Biochemist: The target is an AlpA family phage regulatory protein from Sutterellaceae: MTKKLFYRASEAQEHTALARSTFYAYIAKGLLPPPIKVGDRASAWLVSEIVAVNKARILGKTNEEIKALVSTLVEARSHMEGDADE

The starting nanobody, numbered sequentially along its chain, is: QVQLVESGGGLVQPGGSLRLSCAASGFSFYGGYILSMGWFRQAPGQGLEAVAAIDVFRGTTYYADSVKGRFTISRDNSKNTLYLQMNSLRAEDTAVYYCAADVIFSGLNPGEYDYWGQGTLVTVSS

Modelled complex:
């Protein structure tokens, strides 16, 4: 079965258990990954990135560790295209 | 679906060398990118012991004290393959060696790793 790729904003908020204002504040602070554009007027969050950040929070990682994780997840977006070539 | 397959185990004399490989596949935007990889080992009747780990993008390496100076962890990003070069092998290095991977920076903490290979046996004996 194909794994879900994207969350819409409401789904991403739900799966992080954060209030709307906190959800967007965390994105601005680098504590959650920013959305990507999936259409002319639509933005989405990668499910895999939300899951990774949730795991880090469950394991008690510090805010500095979570910021480093988020930064690396965003950087990795451009790198994943190489796996498809193999 | 992420898969890890170890190879390179075998029988070697004390003082010898061996290189383990771990081929990783199934990574994508859908399954997440691996940010940690590591080697863990288990001797018969013993608990799981951390050996070495690497942060994929950052390149930071971590080693258990028992293997520092003898083992080197490395990774070939173009082949998505993790290596463990084992030099100056000793009888106490005899174990099944497991490759592990994770979607966060997990270091030498085996409980943080979600993906595991099936293991490859290393026997160090005269």
């Amino acid at each position: 079965m194909t794994k879900k790729l994207f969350y819409r904003a409401s789904e991403a908020q739900e799966h992080t258990a954060l209030a709307r204002s906190t959800f967007y504040a965390y994105i601005a602070k680098g504590l959650l990954p920013p959305p990507i554009k999936v259409g002319d007027r639509a933005s989405a969050w990668l499910v895999s990135e939300i899951v990774a950040v949730n795991k880090a929070r469950i394991l008690g990682k510090t805010n500095e560790e979570i910021k480093a994780l988020v930064s690396t997840l965003v950087e990795a977006r451009s790198h994943m295209e190489g796996d498809a070539d193999e | 679906q992420v898969q890890l397959v170890e190879s390179g185990g075998g029988l070697v004399q004390p003082g010898g060398s061996l290189r383990l490989s771990c081929a990783a596949s199934g990574f994508s935007f859908y399954g997440g990118y691996i940010l940690s990889m590591g080697w863990f080992r288990q001797a018969p009747g013993q608990g799981l012991e951390a050996v070495a780990a690497i942060d994929v993008f950052r390149g930071t390496t971590y080693y258990a004290d028992s293997v520092k100076g003898r083992f080197t962890i490395s990774r070939d990003n173009s082949k998505n393959t993790l290596y463990l070069q084992m030099n100056s092998l000793r009888a106490e290095d005899t174990a099944v060696y497991y490759c592990a991977a994770d979607v966060i920076f997990s270091g030498l903490n085996p409980g943080e790793y979600d993906y595991w290979g099936q293991g490859t046996l290393v026997t160090v004996s005269s």

All structures and binding effects here are predicted, not measured.

Does S28L/G32L/I104M/E112W in the binder damage the interface?

Structural biologist: In CDR1, S28 and G32 graze target M80 and S48, respectively. In CDR3, I104 rests on target A52, K55, A56 and L69, while E112 has a backbone hydrogen bond to target K55, contact with L59 and a salt bridge to K61. Yes, predicted binding suffers greatly, and no reliable pose emerges. Losing the salt bridge may contribute. The starting design remains the template, the best so far.

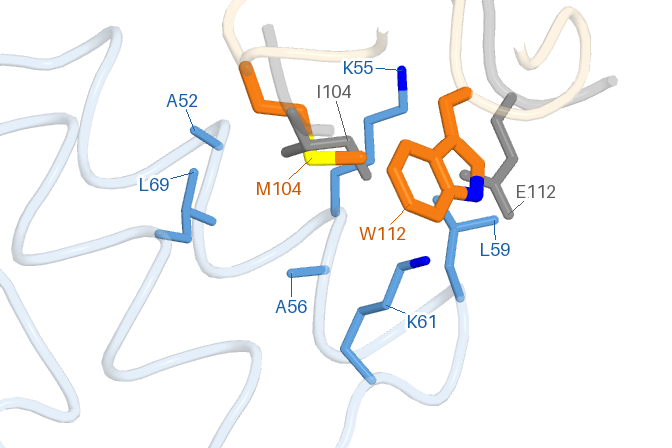
I104M/E112W near target A52, K55 and K61, with old side chains gray, new ones orange and target residues blue. Only one of the repeated predictions is pictured each time, with dashes for its possible hydrogen bonds; some don't hold up in repeat predictions, and the text doesn't count them.

Biochemist: Does V103Y/I104M/E112L lose or gain affinity?

Structural biologist: This changes I104 and E112 again, along with V103, which touches target A52. It loses much of its predicted affinity. The pose is uncertain, but tyrosine may crowd the target helix, and leucine cannot pair with target K61.

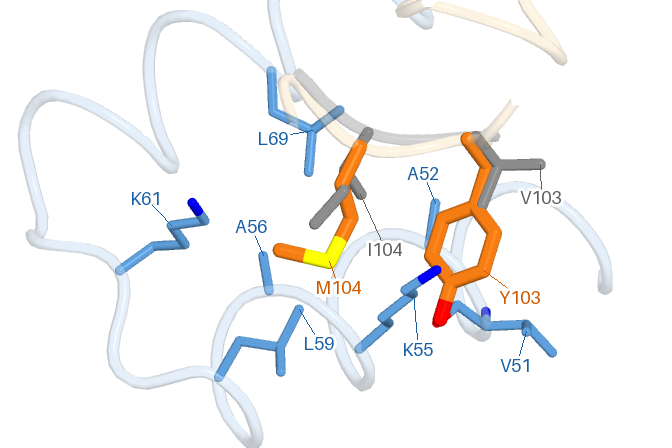
V103Y/I104M overlaid on the template pose, near target V51, A52 and K55.

Biochemist: Would L35V/E112V/D114Y be preferred over the template?

Structural biologist: L35 in CDR1 lies against target T72 and L73, while E112 and D114 pair with target K61 and K55. No, the template is predicted to bind far better. The variant has no convincing placement, possibly because both lysines lose an acidic partner.

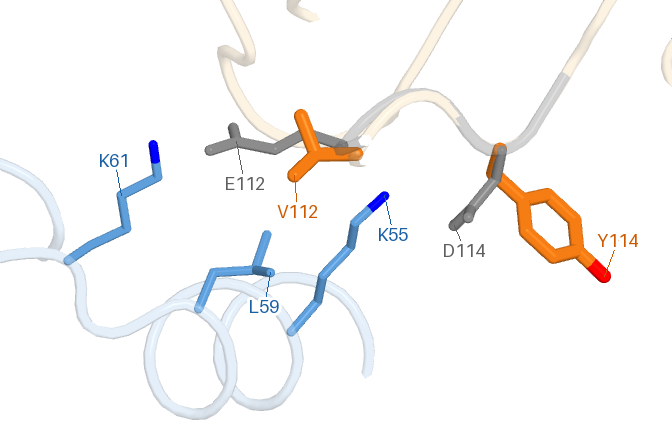
E112V/D114Y overlaid on the template pose, near target K55, L59 and K61.

Biochemist: Does S28T/F57L/F105L/S106A harm the interface?

Structural biologist: F57 in CDR2 covers target T72, A76 and H79, and F105 in CDR3 covers target L69 and T72. S28 grazes target M80, and S106 has no steady partner. No, binding likely benefits, and this becomes the template.

Both leucines keep those neighbors, with L57 adding target E75 and L105 adding target A68. Binder R58 gains a salt bridge to E75, while T28 and A106 make no steady contact. Binder F29 lets go of target L46 and S48, and Y33 of target M80. Leucines may fit the helix better than rings, though no mutation is tested alone.

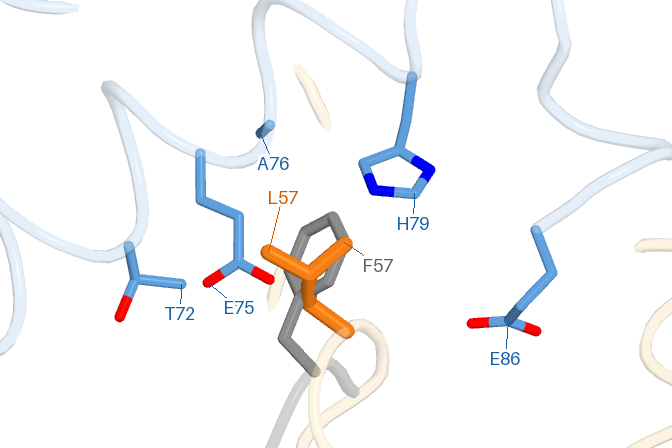
F57L beside target T72, E75, A76 and H79.

Biochemist: Does affinity rise or fall with Y30A/Y33Q/L57I/I104Y?

Structural biologist: In CDR1, Y30 lies along target loop residues K3, K4 and L5, and Y33 meets target A76 and H79. L57 and I104 sit on the target's helices. Predicted affinity falls sharply, leaving no dependable pose. Removing two rings while enlarging position 104 plausibly spoils the fit.

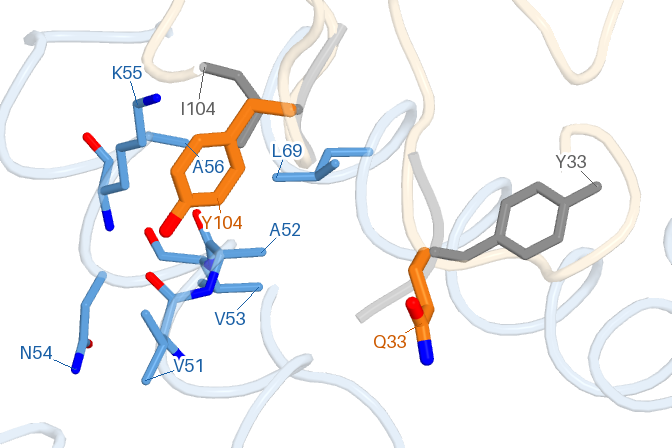
I104Y/Y33Q overlaid on the template pose, with target A52, K55 and L69.

Biochemist: Would Y30H/L57Y/I104V/N109D engage the target better?

Structural biologist: Three of those packing positions change again, plus N109, which brushes target K61. No, the template's modelled binding is far better. With the pose unresolved, I can only suggest that valine underfills its site or tyrosine crowds the helix.

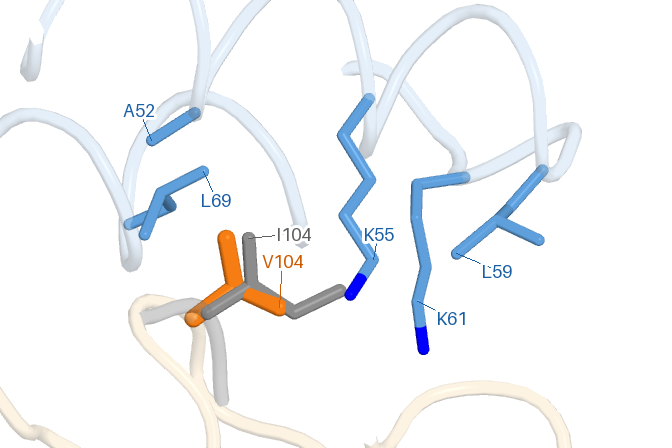
I104V overlaid on the template pose, near target A52, K55 and L69.

Biochemist: Does G32H/L105Q damage the interface?

Structural biologist: G32 skims target S48, and L105 sits against target A68, L69 and T72. Yes, binding likely suffers badly. H32 gains a hydrogen bond to target K3, but Y30 loses its contact there, and Y33 trades target H79 for M80. Q105 only grazes target K61 and T72, suggesting that a polar amide cannot replace leucine's hydrophobic packing.

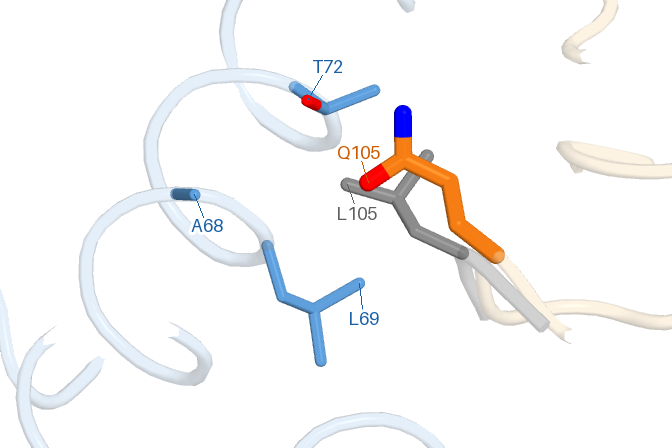
L105Q beside target A68, L69 and T72.

Biochemist: Does G31A/L57H/R58H lose or gain affinity?

Structural biologist: G31 grazes target S48, L57 spans the target helix from T72 to H79, and R58 pairs with target E75. Computed affinity drops steeply. The pose shifts, A31 has no steady partner, and H57 only skims target A76 and H79. H58 touches target T72 and hydrogen-bonds to E75, probably a poor exchange for the salt bridge and leucine's packing.

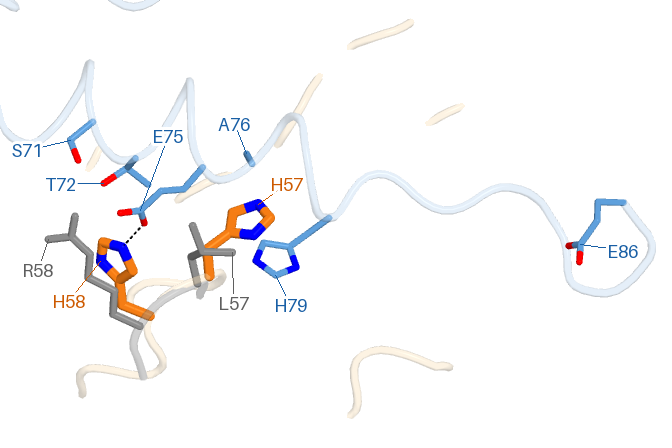
L57H/R58H beside target T72, E75, A76 and H79.

Biochemist: Would Y30W/L57I/L105I be preferred?

Structural biologist: Y30 holds the target's K3–L5 loop, and both leucines meet the helix around target T72. No, the template is expected to bind better. I57 keeps leucine's partners, but W30 retains only target L5, and I105 only target T72. Shape apparently matters as well as hydrophobicity.

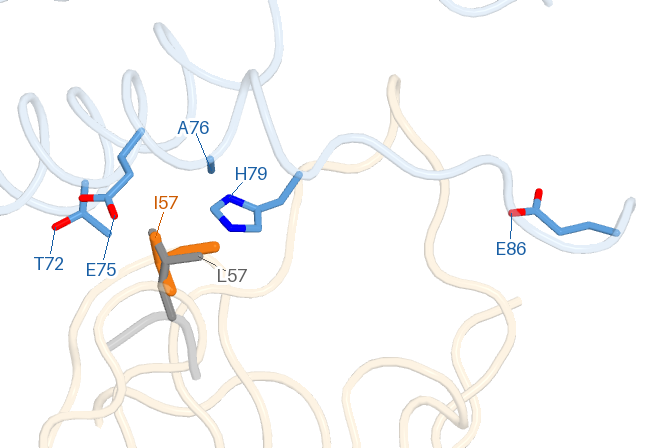
L57I beside target T72, E75, A76 and H79.

Biochemist: Does V56A/R58H/D102W/L105W hurt binding?

Structural biologist: V56 has no steady partner, R58 and D102 form salt bridges with target E75 and K55, and L105 covers the patch around target L69. Yes, predicted binding suffers severely, with no credible pose. Two lost charges and two bulky tryptophans could all contribute.

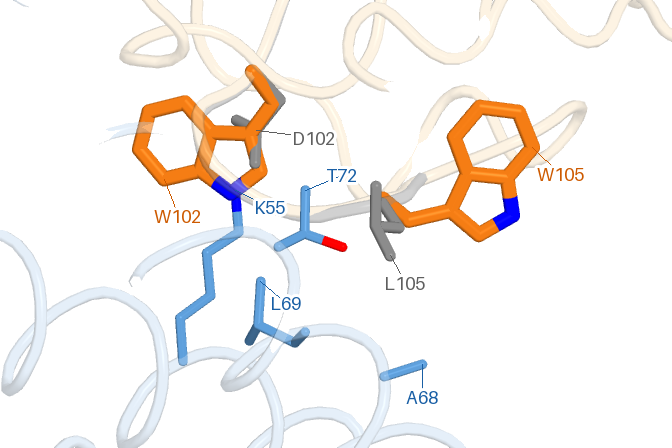
L105W/D102W overlaid on the template pose, near target K55, A68, L69 and T72.

Biochemist: Which way does affinity move with F29M/Y33R/L35Y/N109L?

Structural biologist: F29 touches target M80, Y33 and L35 line the adjoining helix, and N109 brushes target K61. Predicted affinity falls a long way, and the binder's placement is unclear. Added charge at 33 and bulk at 35 may disrupt packing on that helix.

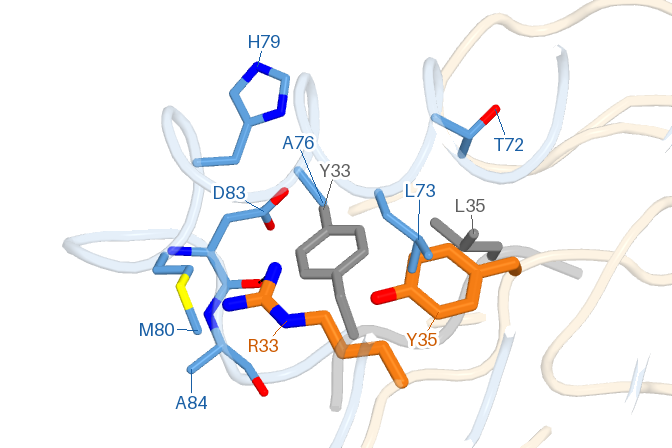
L35Y/Y33R near target T72, L73, A76 and H79.

Biochemist: Would G31S/V103I be preferred over the template?

Structural biologist: G31 only skims target S48, and V103 now sits loosely by target A52, L69 and L73. Yes, this variant is predicted to bind better and becomes the template. S31 still just grazes S48, while I103 settles against A52. Its extra carbon may fill a gap, though serine could also contribute.

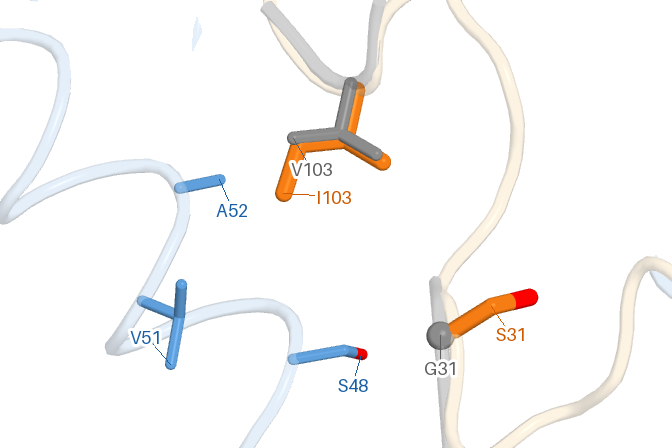
V103I/G31S near target S48, V51 and A52.

Biochemist: Does D55N/G111A damage the interface?

Structural biologist: Neither binder D55, in CDR2, nor G111, in CDR3, steadily touches the target. Yes, binding likely suffers greatly, with no trustworthy pose. Direct contacts don't explain this.

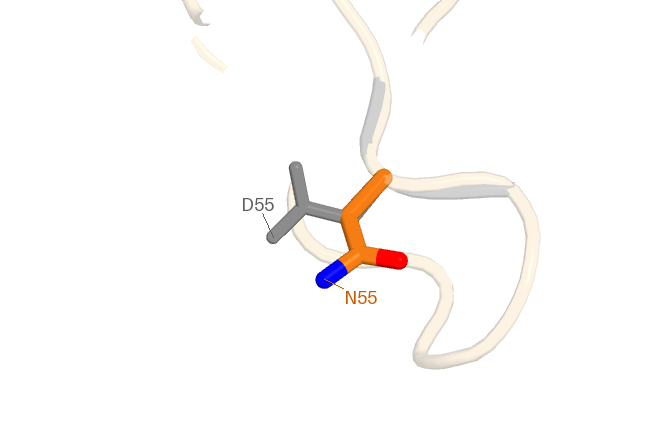
D55N overlaid on the template pose, with no target residue close enough to draw.

Biochemist: Does Y30D/L57K lose or gain affinity?

Structural biologist: Y30 lies on target K3, K4 and L5, and L57 on target T72, E75, A76 and H79. The predicted loss is large, and no clear pose forms. The new charges look complementary to the target's lysines and E75, but apparently cannot replace the packing.

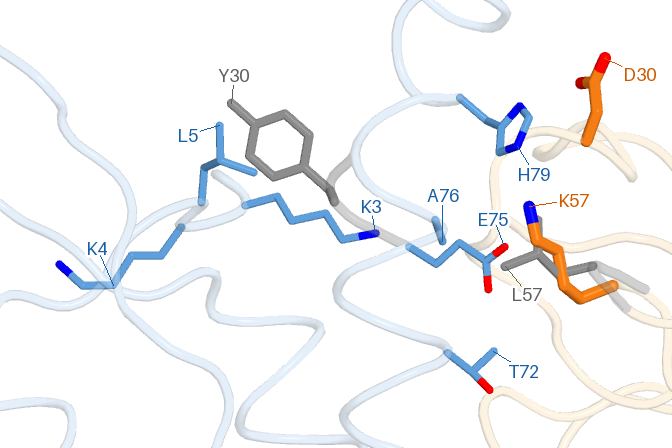
L57K/Y30D with target K3, K4, L5, E75 and H79.

Biochemist: Would G26S/F29P/G32A/L57V be preferred?

Structural biologist: G26 has no steady partner, F29 touches target M80, G32 grazes target S48, and L57 spans the helix. No, predicted binding is about equal, so the template stays. P29 loses target M80, V57 loses target H79 and Y30 loses target K4, while I103 adds target V51 and K55. These changes may offset one another.

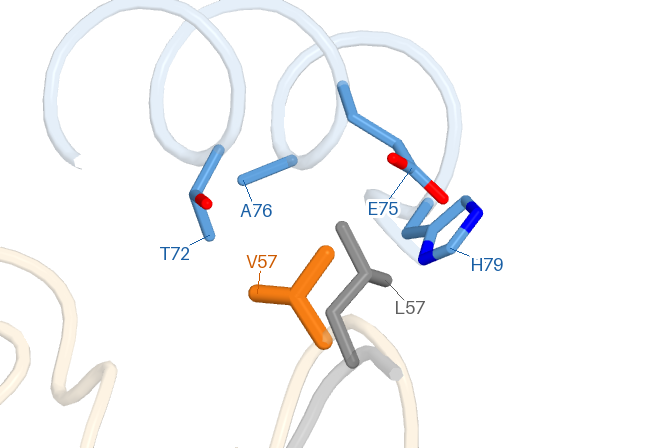
L57V beside target T72, E75, A76 and H79.

Biochemist: Does D55N/D102T/G111A harm the interface?

Structural biologist: Binder D55 and G111 lack steady contacts, while D102 has its salt bridge to target K55. No, binding likely benefits, and this becomes the template. T102 only brushes K55, A111 grazes target K55 and L59, and binder F29 and Y30 gain target G82 and A84, respectively.

Since D55N/G111A alone fares far worse on the same template, D102T makes the difference in this combination. It may reshape CDR3, but its contacts don't explain the gain.

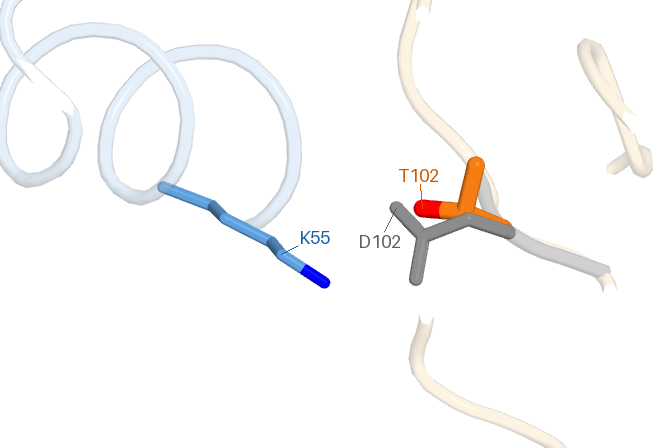
D102T beside target K55.

Biochemist: Does affinity rise or fall with Y30Q/Y33V/L35M/Y113Q?

Structural biologist: Y30 now touches target K3, K4, L5, A84 and E86, and hydrogen-bonds to the A84 backbone. Y33 covers target A76, H79 and M80, L35 meets target T72 and L73, and Y113 grazes target K55. Computed affinity falls sharply, without a reliable pose, plausibly because CDR1 gives up two broad aromatic surfaces.

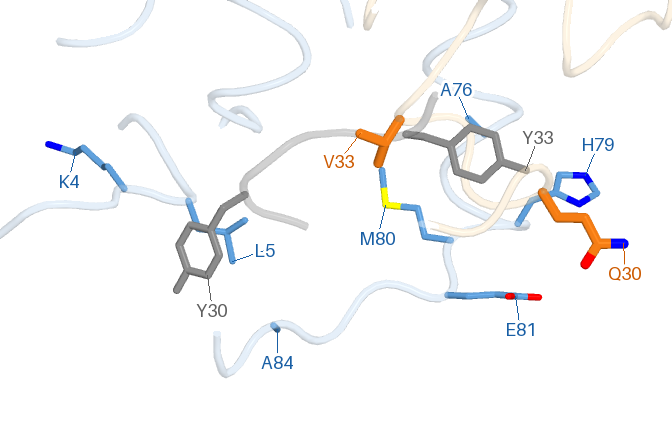
Y30Q/Y33V overlaid on the template pose, near target L5, H79, M80 and A84.

Biochemist: Would Y30K/L57Y/I104Q engage the target better?

Structural biologist: Y30 bridges the target's two ends, L57 lies around target A76, and I104 meets target A52, K55 and L69. No, the template is predicted to bind far better. The pose is uncertain, but lysine may repel target K3 and K4, and glutamine may suit the nonpolar patch poorly.

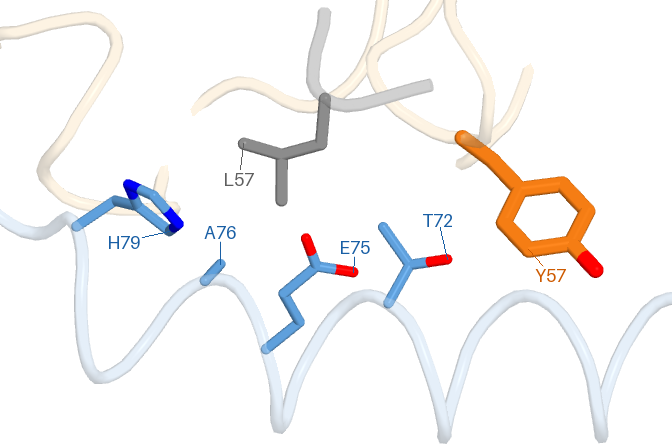
L57Y overlaid on the template pose, near target T72, E75, A76 and H79.

Biochemist: Does I103M/Y113I damage the interface?

Structural biologist: I103 rests on target A52, and Y113 lightly touches target K55. Yes, predicted binding suffers greatly, with no settled pose. Methionine may fit less snugly, or tyrosine may support CDR3, but this variant cannot separate the two.

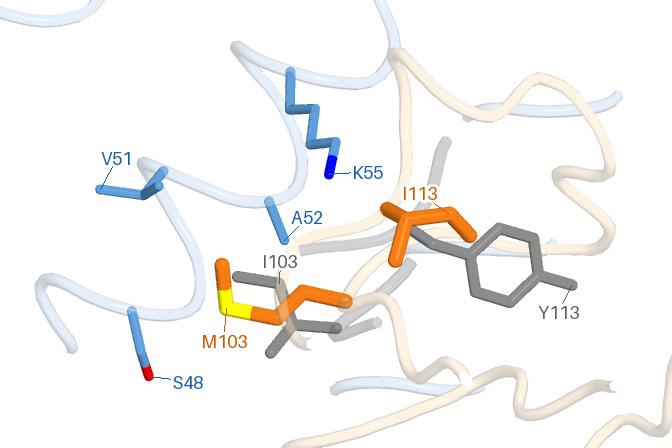
I103M/Y113I overlaid on the template pose, near target V51, A52 and K55.

Biochemist: Which design is best overall?

Structural biologist: The one carrying S28T/G31S/D55N/F57L/D102T/V103I/F105L/S106A/G111A. It has a confidently modelled interface and is predicted to bind far better than the start: QVQLVESGGGLVQPGGSLRLSCAASGFTFYSGYILSMGWFRQAPGQGLEAVAAINVLRGTTYYADSVKGRFTISRDNSKNTLYLQMNSLRAEDTAVYYCAATIILAGLNPAEYDYWGQGTLVTVSS

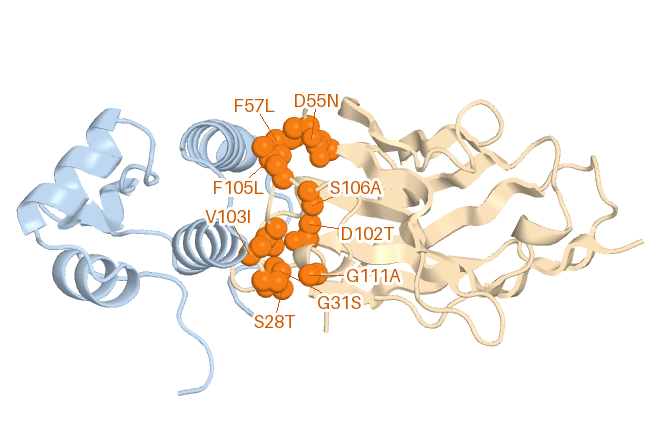
The final complex, with the target pale blue, the binder pale orange and side chains that differ from the start as orange spheres.

Biochemist: What does this target want from a binder?

Structural biologist: The predictions favor medium-sized aliphatic side chains against its helices: binder L35 on target T72 and L73, L57 around target A76, I103 and I104 at target A52, and L105 on target A68, L69 and T72. They favor tyrosines at binder 30, spanning the target's terminal loops, and at 33, against target A76, H79 and M80. Binder R58, E112 and D114 supply opposite charges for target E75, K61 and K55, while threonine is favored over aspartate at 102 alongside binder N55 and A111.

They disfavor charged or strongly polar replacements at the packing positions, large rings at 103 to 105, and removal of those three salt bridges. Even residues without target contacts can matter. Because the mutations come in groups, most of these single-position preferences remain inferences.